A surface that mixes greasy and charged side chains poses a chemical problem: covering the greasy ones pays, but stripping water from a charge is costly unless the binder supplies a polar partner. Here that surface belonged to a GYF domain-containing protein from Pseudomonadota, and the binder was an antibody Fv.

Target sequence: MSDVATLKSATTNKWWVQIRGRAFGPYSIEQMATFLTEGRVRPTTLVSANGKSDWTEARRVMALRGLRKPANANDAEEAANVFVHAEIFSGSWMAFMAALESMGFVCDLGPGLWLVRTRFTSGIIRNALSQTLERGDRFVVIDATRDRLAWFNLGPEVDVRINKVWNGPLRVEAANEQR

Starting Fv: VH: QVQLQQSGPGLVKPSGTLSLTCAVSGASFYHFSYDSWVRQSPGRGLEWIGGIHSDGKINYSPSLKSRVTMSVDQPKNQFSLHLTSVTAADTAVYYCARLDYNGDYWGQGTLVTVSS VL: DIQLTQSPSSLSVSVGDRVTITCRASQAKSNSLAWYQQKPGKAPKLLLYAADKLDSGVPSRFSGSGSGTDFTLTISSLQPEDFATYYCQHYDRYYFFGGGTKVEIK

All structures and outcomes below were computed, and none came from an assay. Numbering runs sequentially along each chain, not by an antibody scheme. Binder residues are marked heavy or light, and unmarked residues belong to the target. In each round, a script chose substitutions and applied them to the current lead.

Round 1 made heavy Y30W/F32E/D55I, in CDR-H1 and CDR-H2. The starting Fv could not be placed reliably on the target, so the old residues had no assignable partners. Carrying these substitutions, the Fv was predicted to bind more weakly than the start. Its placement was also uncertain, leaving the result unexplained.

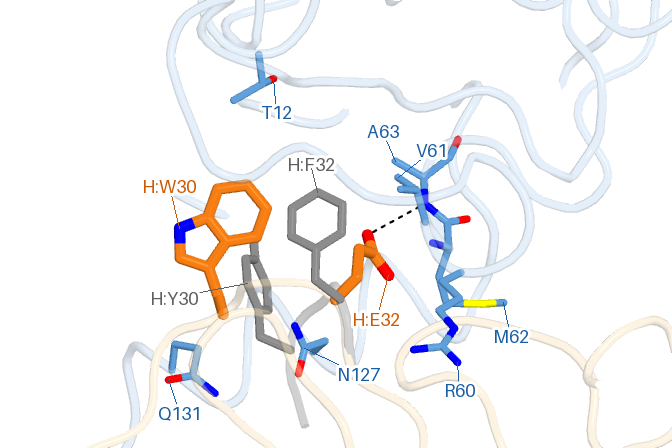
Heavy F32E/Y30W near target Arg60, Val61 and Met62, with the old binder laid onto the new pose; old side chains are gray, new ones orange and target residues blue. The close-ups each come from a single predicted structure, whose polar contacts are dashed; the description keeps to bonds found in a majority of the models.

Round 2 tried heavy S28N/S54R in the same loops, again without known contacts. For this variant, the modelled interface bound worse. No dependable pose emerged, and the start remained the current lead.

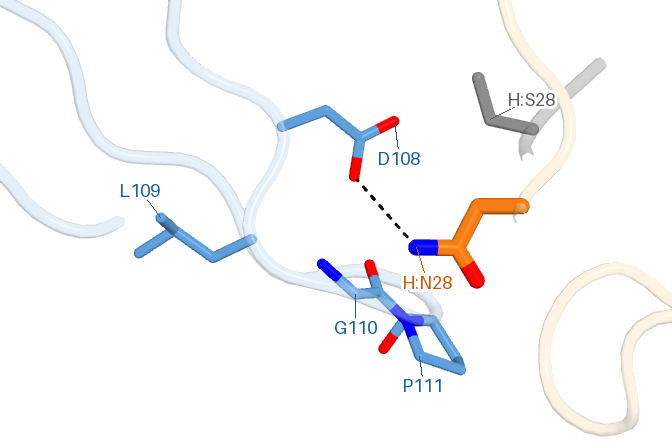
Heavy S28N with target Asp108, Leu109, Gly110 and Pro111.

Round 3 made heavy F32L/Y101S, replacing aromatics of unknown role in CDR-H1 and CDR-H3. Predicted association was favored over the start, and the variant became the current lead. In a now well-defined pose, heavy Leu32 nestled among Val17, Ile19, Phe24, Tyr27, Phe35 and Arg40, with a backbone hydrogen bond to Tyr27. Heavy Ser101 lay against Ile19 and Arg40 and made backbone hydrogen bonds to Arg20 and Arg42. Leucine plausibly suited this largely hydrophobic pocket, though neither substitution was tested alone.

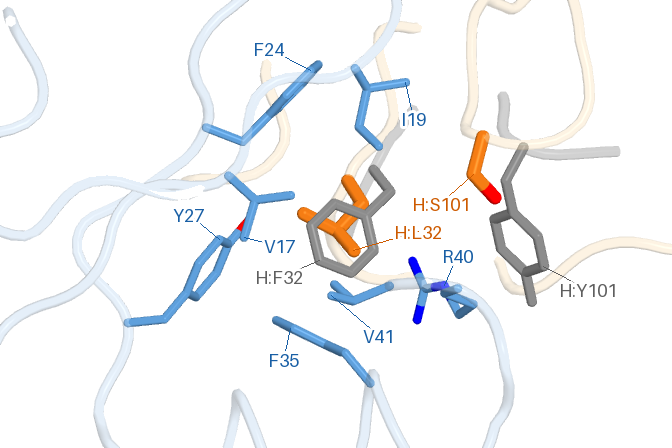
Heavy F32L/Y101S with target Val17, Ile19, Phe24, Tyr27, Phe35 and Arg40.

Round 4 introduced heavy Y30F/L32V. Heavy Tyr30 had touched Met97 and made a backbone hydrogen bond to Arg40, while heavy Leu32 occupied the pocket. The result was a large loss of predicted affinity. The pose became unreliable; valine may have been too short for the pocket, but the lost tyrosine hydroxyl could also have mattered.

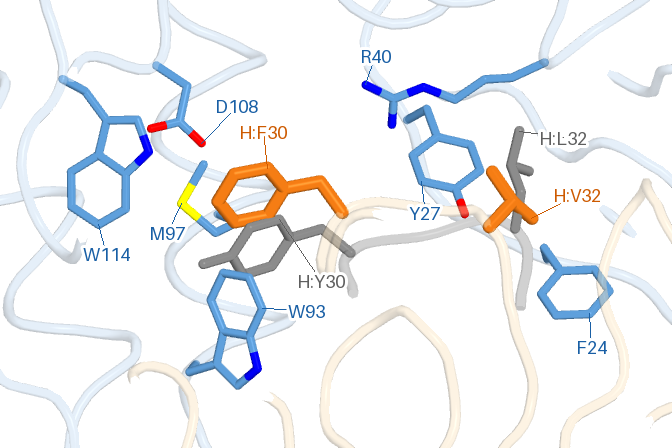
Heavy Y30F/L32V with target Phe24, Tyr27, Arg40 and Met97.

Round 5 evaluated heavy Y30D/H31Y/H53Y. Heavy Tyr30 had contacted Arg40 and Met97; heavy His31 had met Tyr27, Phe35, Arg40, Ala98 and Glu101; and heavy His53, in CDR-H2, had rested on Phe24. This Fv was computed to bind about as strongly as the current lead and was not kept. In a shifted pose, heavy Asp30 formed a salt bridge with Arg40, heavy Tyr31 met Tyr27 and Phe35, and heavy Tyr53 stayed on Phe24. Added bonds to Gly25 and Arg20 may have offset losses, including the bond from heavy Leu32 to Tyr27.

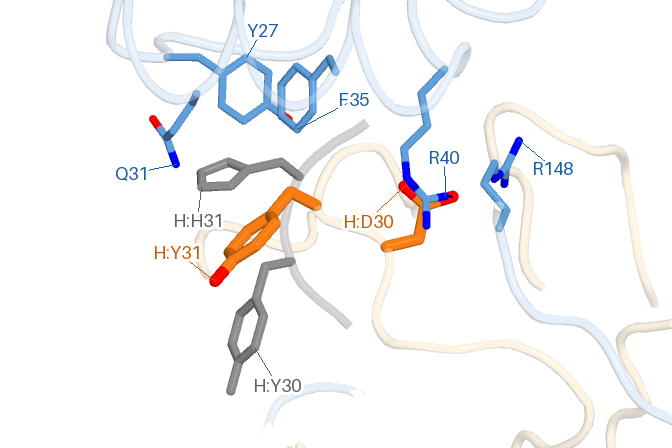
Heavy Y30D/H31Y with target Tyr27, Phe35 and Arg40, the old binder laid onto the new pose.

Round 6 made heavy H31Y/S101Y. The histidine had hydrogen-bonded to Glu101 beside Tyr27 and Phe35, and the serine had adjoined Ile19 and Arg40. In a word, the prediction was neutral, so the current lead stood. The pose moved, but heavy Tyr31 still bonded to Glu101, and heavy Tyr101 retained the packing and the backbone bond to Arg20, which probably explained the tolerance.

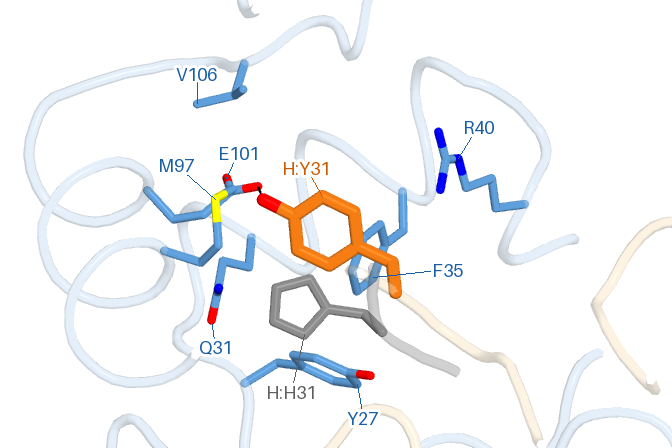
Heavy H31Y with target Tyr27, Phe35, Met97 and Glu101.

Round 7 tried heavy Y30L/S54F. Heavy Tyr30 had lain by Arg40 and Met97, and heavy Ser54 had touched Phe24 and hydrogen-bonded to Tyr27. With this pair, the Fv was expected to be a weaker binder than the current lead. It could not be placed reliably. Phenylalanine cannot reproduce serine's hydrogen bond, which was one possible cause.

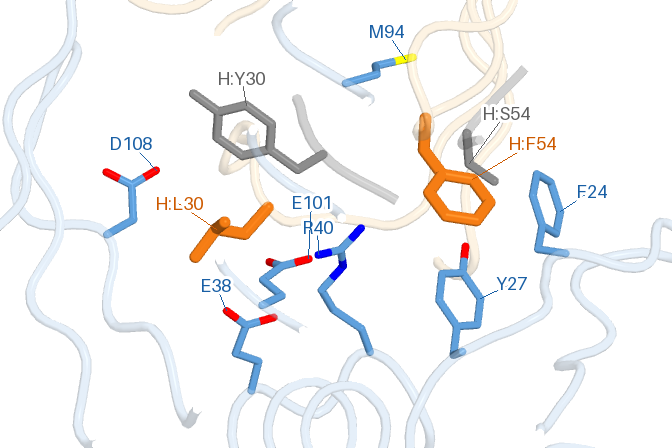
Heavy Y30L/S54F laid onto the earlier design's pose, with target Phe24, Tyr27 and Arg40.

Round 8 combined heavy Y30V/D100R, replacing the same tyrosine and a CDR-H3 aspartate that had a backbone hydrogen bond to Arg20. The modelled interface bound far worse, and no trustworthy pose remained. Turning a negative charge positive beside Arg20 may have removed a useful attraction.

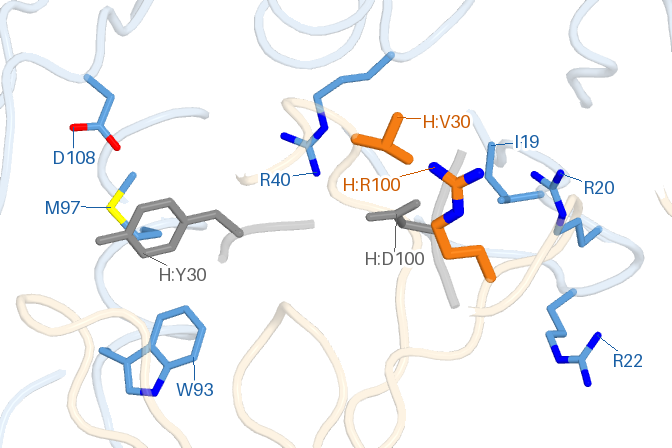
Heavy Y30V/D100R laid onto the earlier design's pose, with target Arg20, Arg22, Arg40 and Met97.

Round 9 made heavy Y30R/S33R in CDR-H1, where the tyrosine had met Arg40 and Met97 and the serine had only grazed Phe24. Predicted association was disfavored relative to the current lead. With the pose unresolved, repulsion from the site's arginines was only a guess.

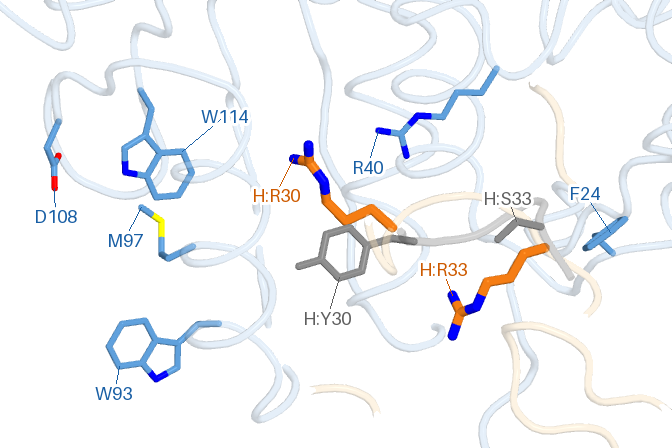
Heavy Y30R/S33R with target Phe24, Arg40, Trp93 and Met97.

Round 10 introduced heavy S33V/H53Y/S54D. All the old residues had bordered Phe24, and heavy Ser54 had also bonded to Tyr27. The outcome was a gain in predicted affinity, and the set was carried forward. Heavy Val33 skimmed Phe24, heavy Tyr53 leaned on it, and heavy Asp54 hydrogen-bonded to Tyr27, while a shift in pose brought light Asp55 against Arg20. A carboxylate is a good acceptor for a tyrosine hydroxyl and may have helped, but the credit could not be divided.

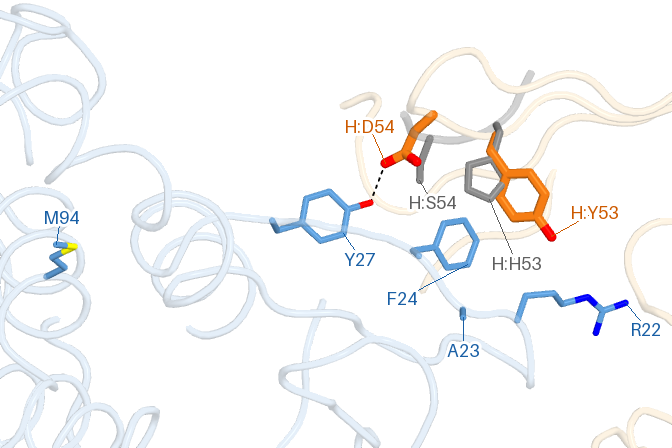
Heavy H53Y/S54D with target Arg22, Phe24 and Tyr27.

Round 11 evaluated heavy L32F/Y53H/S101Y, all returns to starting residues. The leucine had filled the pocket, the tyrosine had covered Phe24, and the serine had met Ile19, Arg20 and Arg40. This Fv was computed to bind far more weakly than the current lead. Heavy Phe32 still entered the pocket, reaching Val41 but losing the backbone bond to Tyr27. Heavy His53 only brushed Ala23 and Phe24, and heavy Tyr101 lacked the bond to Arg20. Since heavy Tyr101 had been tolerated in round 6, a poorer pocket fit or looser cover of Phe24 seemed the likelier cause.

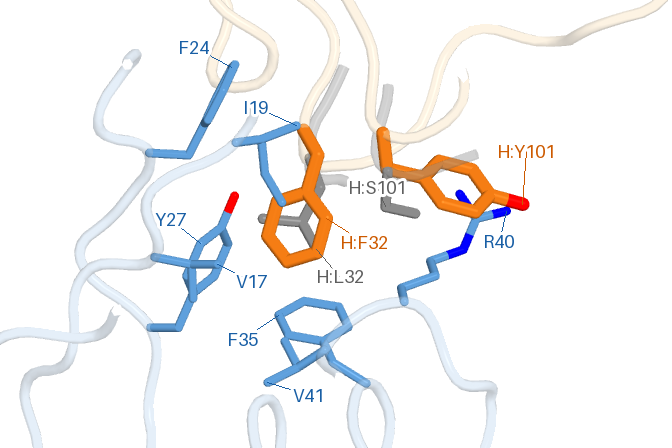
Heavy L32F/S101Y with target Val17, Ile19, Phe24, Tyr27, Phe35 and Val41.

Round 12 tried heavy D54F/D100Q/S101M. Heavy Asp54 had bonded to Tyr27, and heavy Asp100 and heavy Ser101 had made backbone bonds to Arg20. Put briefly, the prediction was much worse. No reliable pose was found, though removing acids that faced a basic site was a plausible liability.

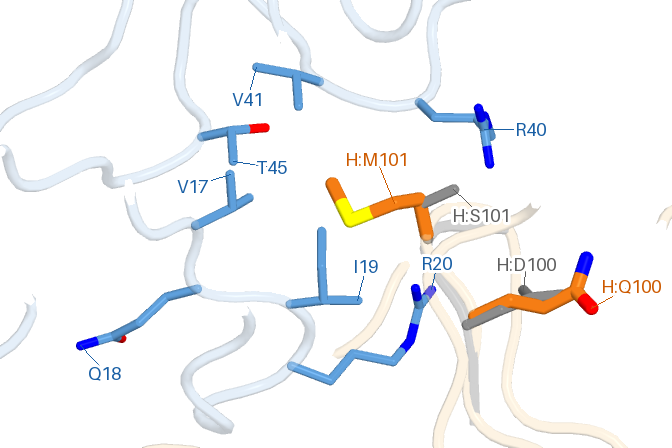
Heavy D100Q/S101M laid onto the earlier design's pose, with target Ile19, Arg20 and Arg40.

Round 13 made heavy Y34L/D100Y. The CDR-H1 tyrosine had rested against Phe24, and the aspartate had bonded to Arg20. Carrying both, the Fv was predicted to be a much weaker binder, and its placement was uncertain. Every replacement of heavy Asp100 had accompanied a large loss, suggesting that its charge or its influence on loop shape mattered, although it was never changed alone.

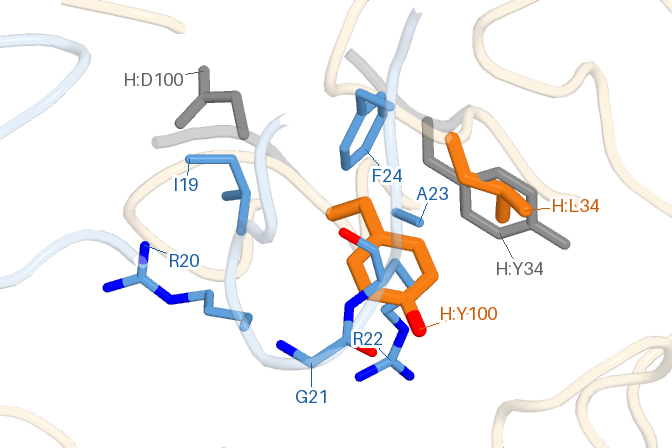
Heavy Y34L/D100Y laid onto the earlier design's pose, with target Arg20, Arg22 and Phe24.

Round 14 paired heavy S101Y with light K29I. The serine had contacted Ile19, Arg20 and Arg40, whereas the CDR-L1 lysine had no lasting partner. The modelled interface bound about the same, and the current lead stayed. Heavy Tyr101 preserved the serine's contacts, light Ile29 remained unengaged, and light Tyr36 gained a hydrogen bond to Arg22. Either side chain could apparently support the backbone bond to Arg20.

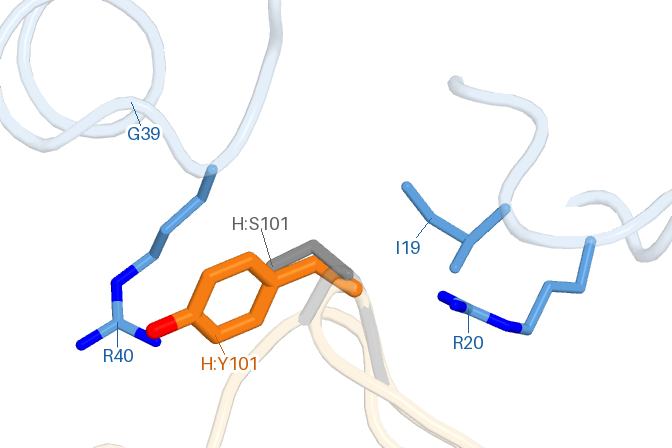
Heavy S101Y with target Ile19, Arg20, Gly39 and Arg40.

Round 15 paired heavy D55N with light Y95D. The CDR-H2 aspartate had scarcely reached Gly25, and the CDR-L3 tyrosine had made only glancing contact with Arg22. Predicted association was favored over the current lead, and both were kept. Heavy Asn55 hydrogen-bonded to the Gly25 backbone, and light Asp95 formed a salt bridge with Arg22. That arginine also gained heavy Tyr34 and heavy Tyr53 as partners while losing light Gln89. Converting marginal contacts into matched polar ones probably helped.

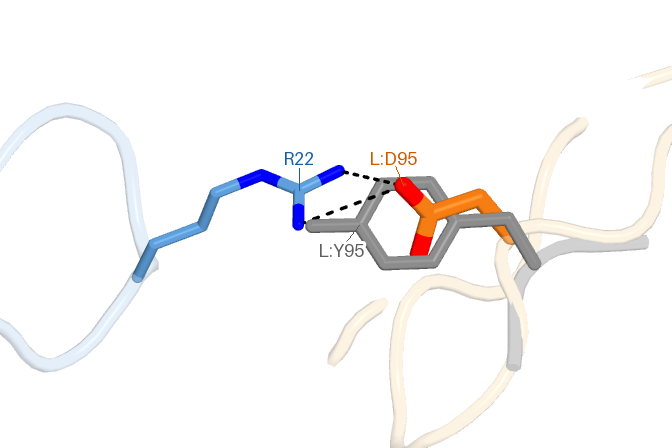
Light Y95D with target Arg22, the old binder laid onto the new pose.

Round 16 paired heavy F29N with light Y91L. The CDR-H1 phenylalanine had lain against Arg40, and the CDR-L3 tyrosine against Gly21 and Arg22. Predicted affinity rose, and the variant became the current lead. Heavy Asn29 hydrogen-bonded to Glu38 and Arg40, and light Leu91 stayed against Arg22. New bonds joined heavy Ser28 to Arg40, heavy His31 to Glu38 and heavy Asn102 to Arg20. This network may have outweighed the backbone bonds lost from heavy His31 to Arg40 and from heavy Leu32 to Tyr27, though neither substitution was isolated.

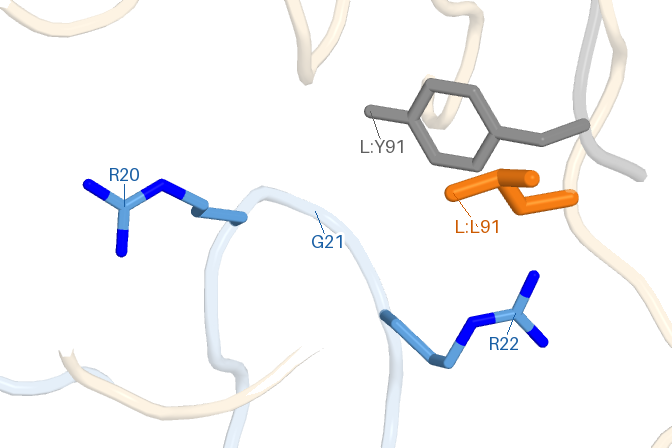
Light Y91L with target Arg20, Gly21 and Arg22.

The round 16 design was the best overall, with a confidently modelled interface and predicted binding far better than the start. It carried heavy F29N/F32L/S33V/H53Y/S54D/D55N/Y101S and light Y91L/Y95D.

Final Fv: VH: QVQLQQSGPGLVKPSGTLSLTCAVSGASNYHLVYDSWVRQSPGRGLEWIGGIYDNGKINYSPSLKSRVTMSVDQPKNQFSLHLTSVTAADTAVYYCARLDSNGDYWGQGTLVTVSS VL: DIQLTQSPSSLSVSVGDRVTITCRASQAKSNSLAWYQQKPGKAPKLLLYAADKLDSGVPSRFSGSGSGTDFTLTISSLQPEDFATYYCQHLDRYDFFGGGTKVEIK

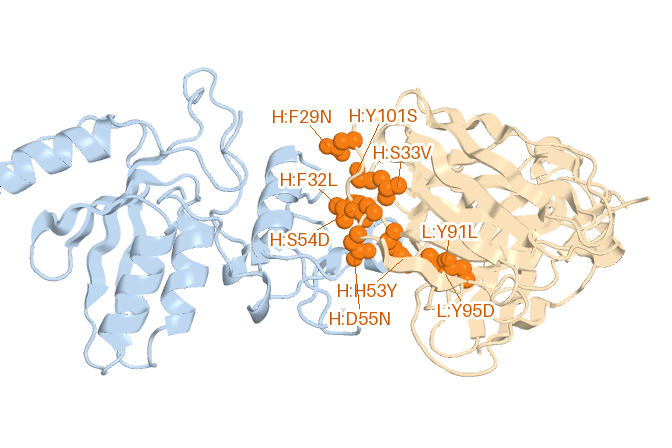
The whole final complex, with the target pale blue, the binder pale orange and side chains that differ from the start as orange spheres.

The predictions favored a hydrophobic center with a polar, partly acidic rim. At the center, heavy Leu32 fitted among Val17, Phe24, Tyr27 and Phe35, while heavy Tyr34, heavy Tyr53 and heavy Leu99 covered Phe24 and Arg22. At the rim, light Asp55 and light Asp95 formed salt bridges with Arg20 and Arg22 respectively, and heavy positions 100 to 102 held Arg20 through backbone bonds. Small polar side chains suited the remaining edges: heavy Asp54 at Tyr27, heavy Asn55 at Gly25, and heavy Ser28 and heavy Asn29 around Arg40. Heavy position 101 accepted serine or tyrosine.

Because substitutions came in groups, the warnings were also inferences. The predictions disfavored designs that swapped heavy Leu32 for valine or phenylalanine, replaced heavy Asp100, put a bulky residue at heavy position 54, or added arginine to loops facing this arginine-rich site.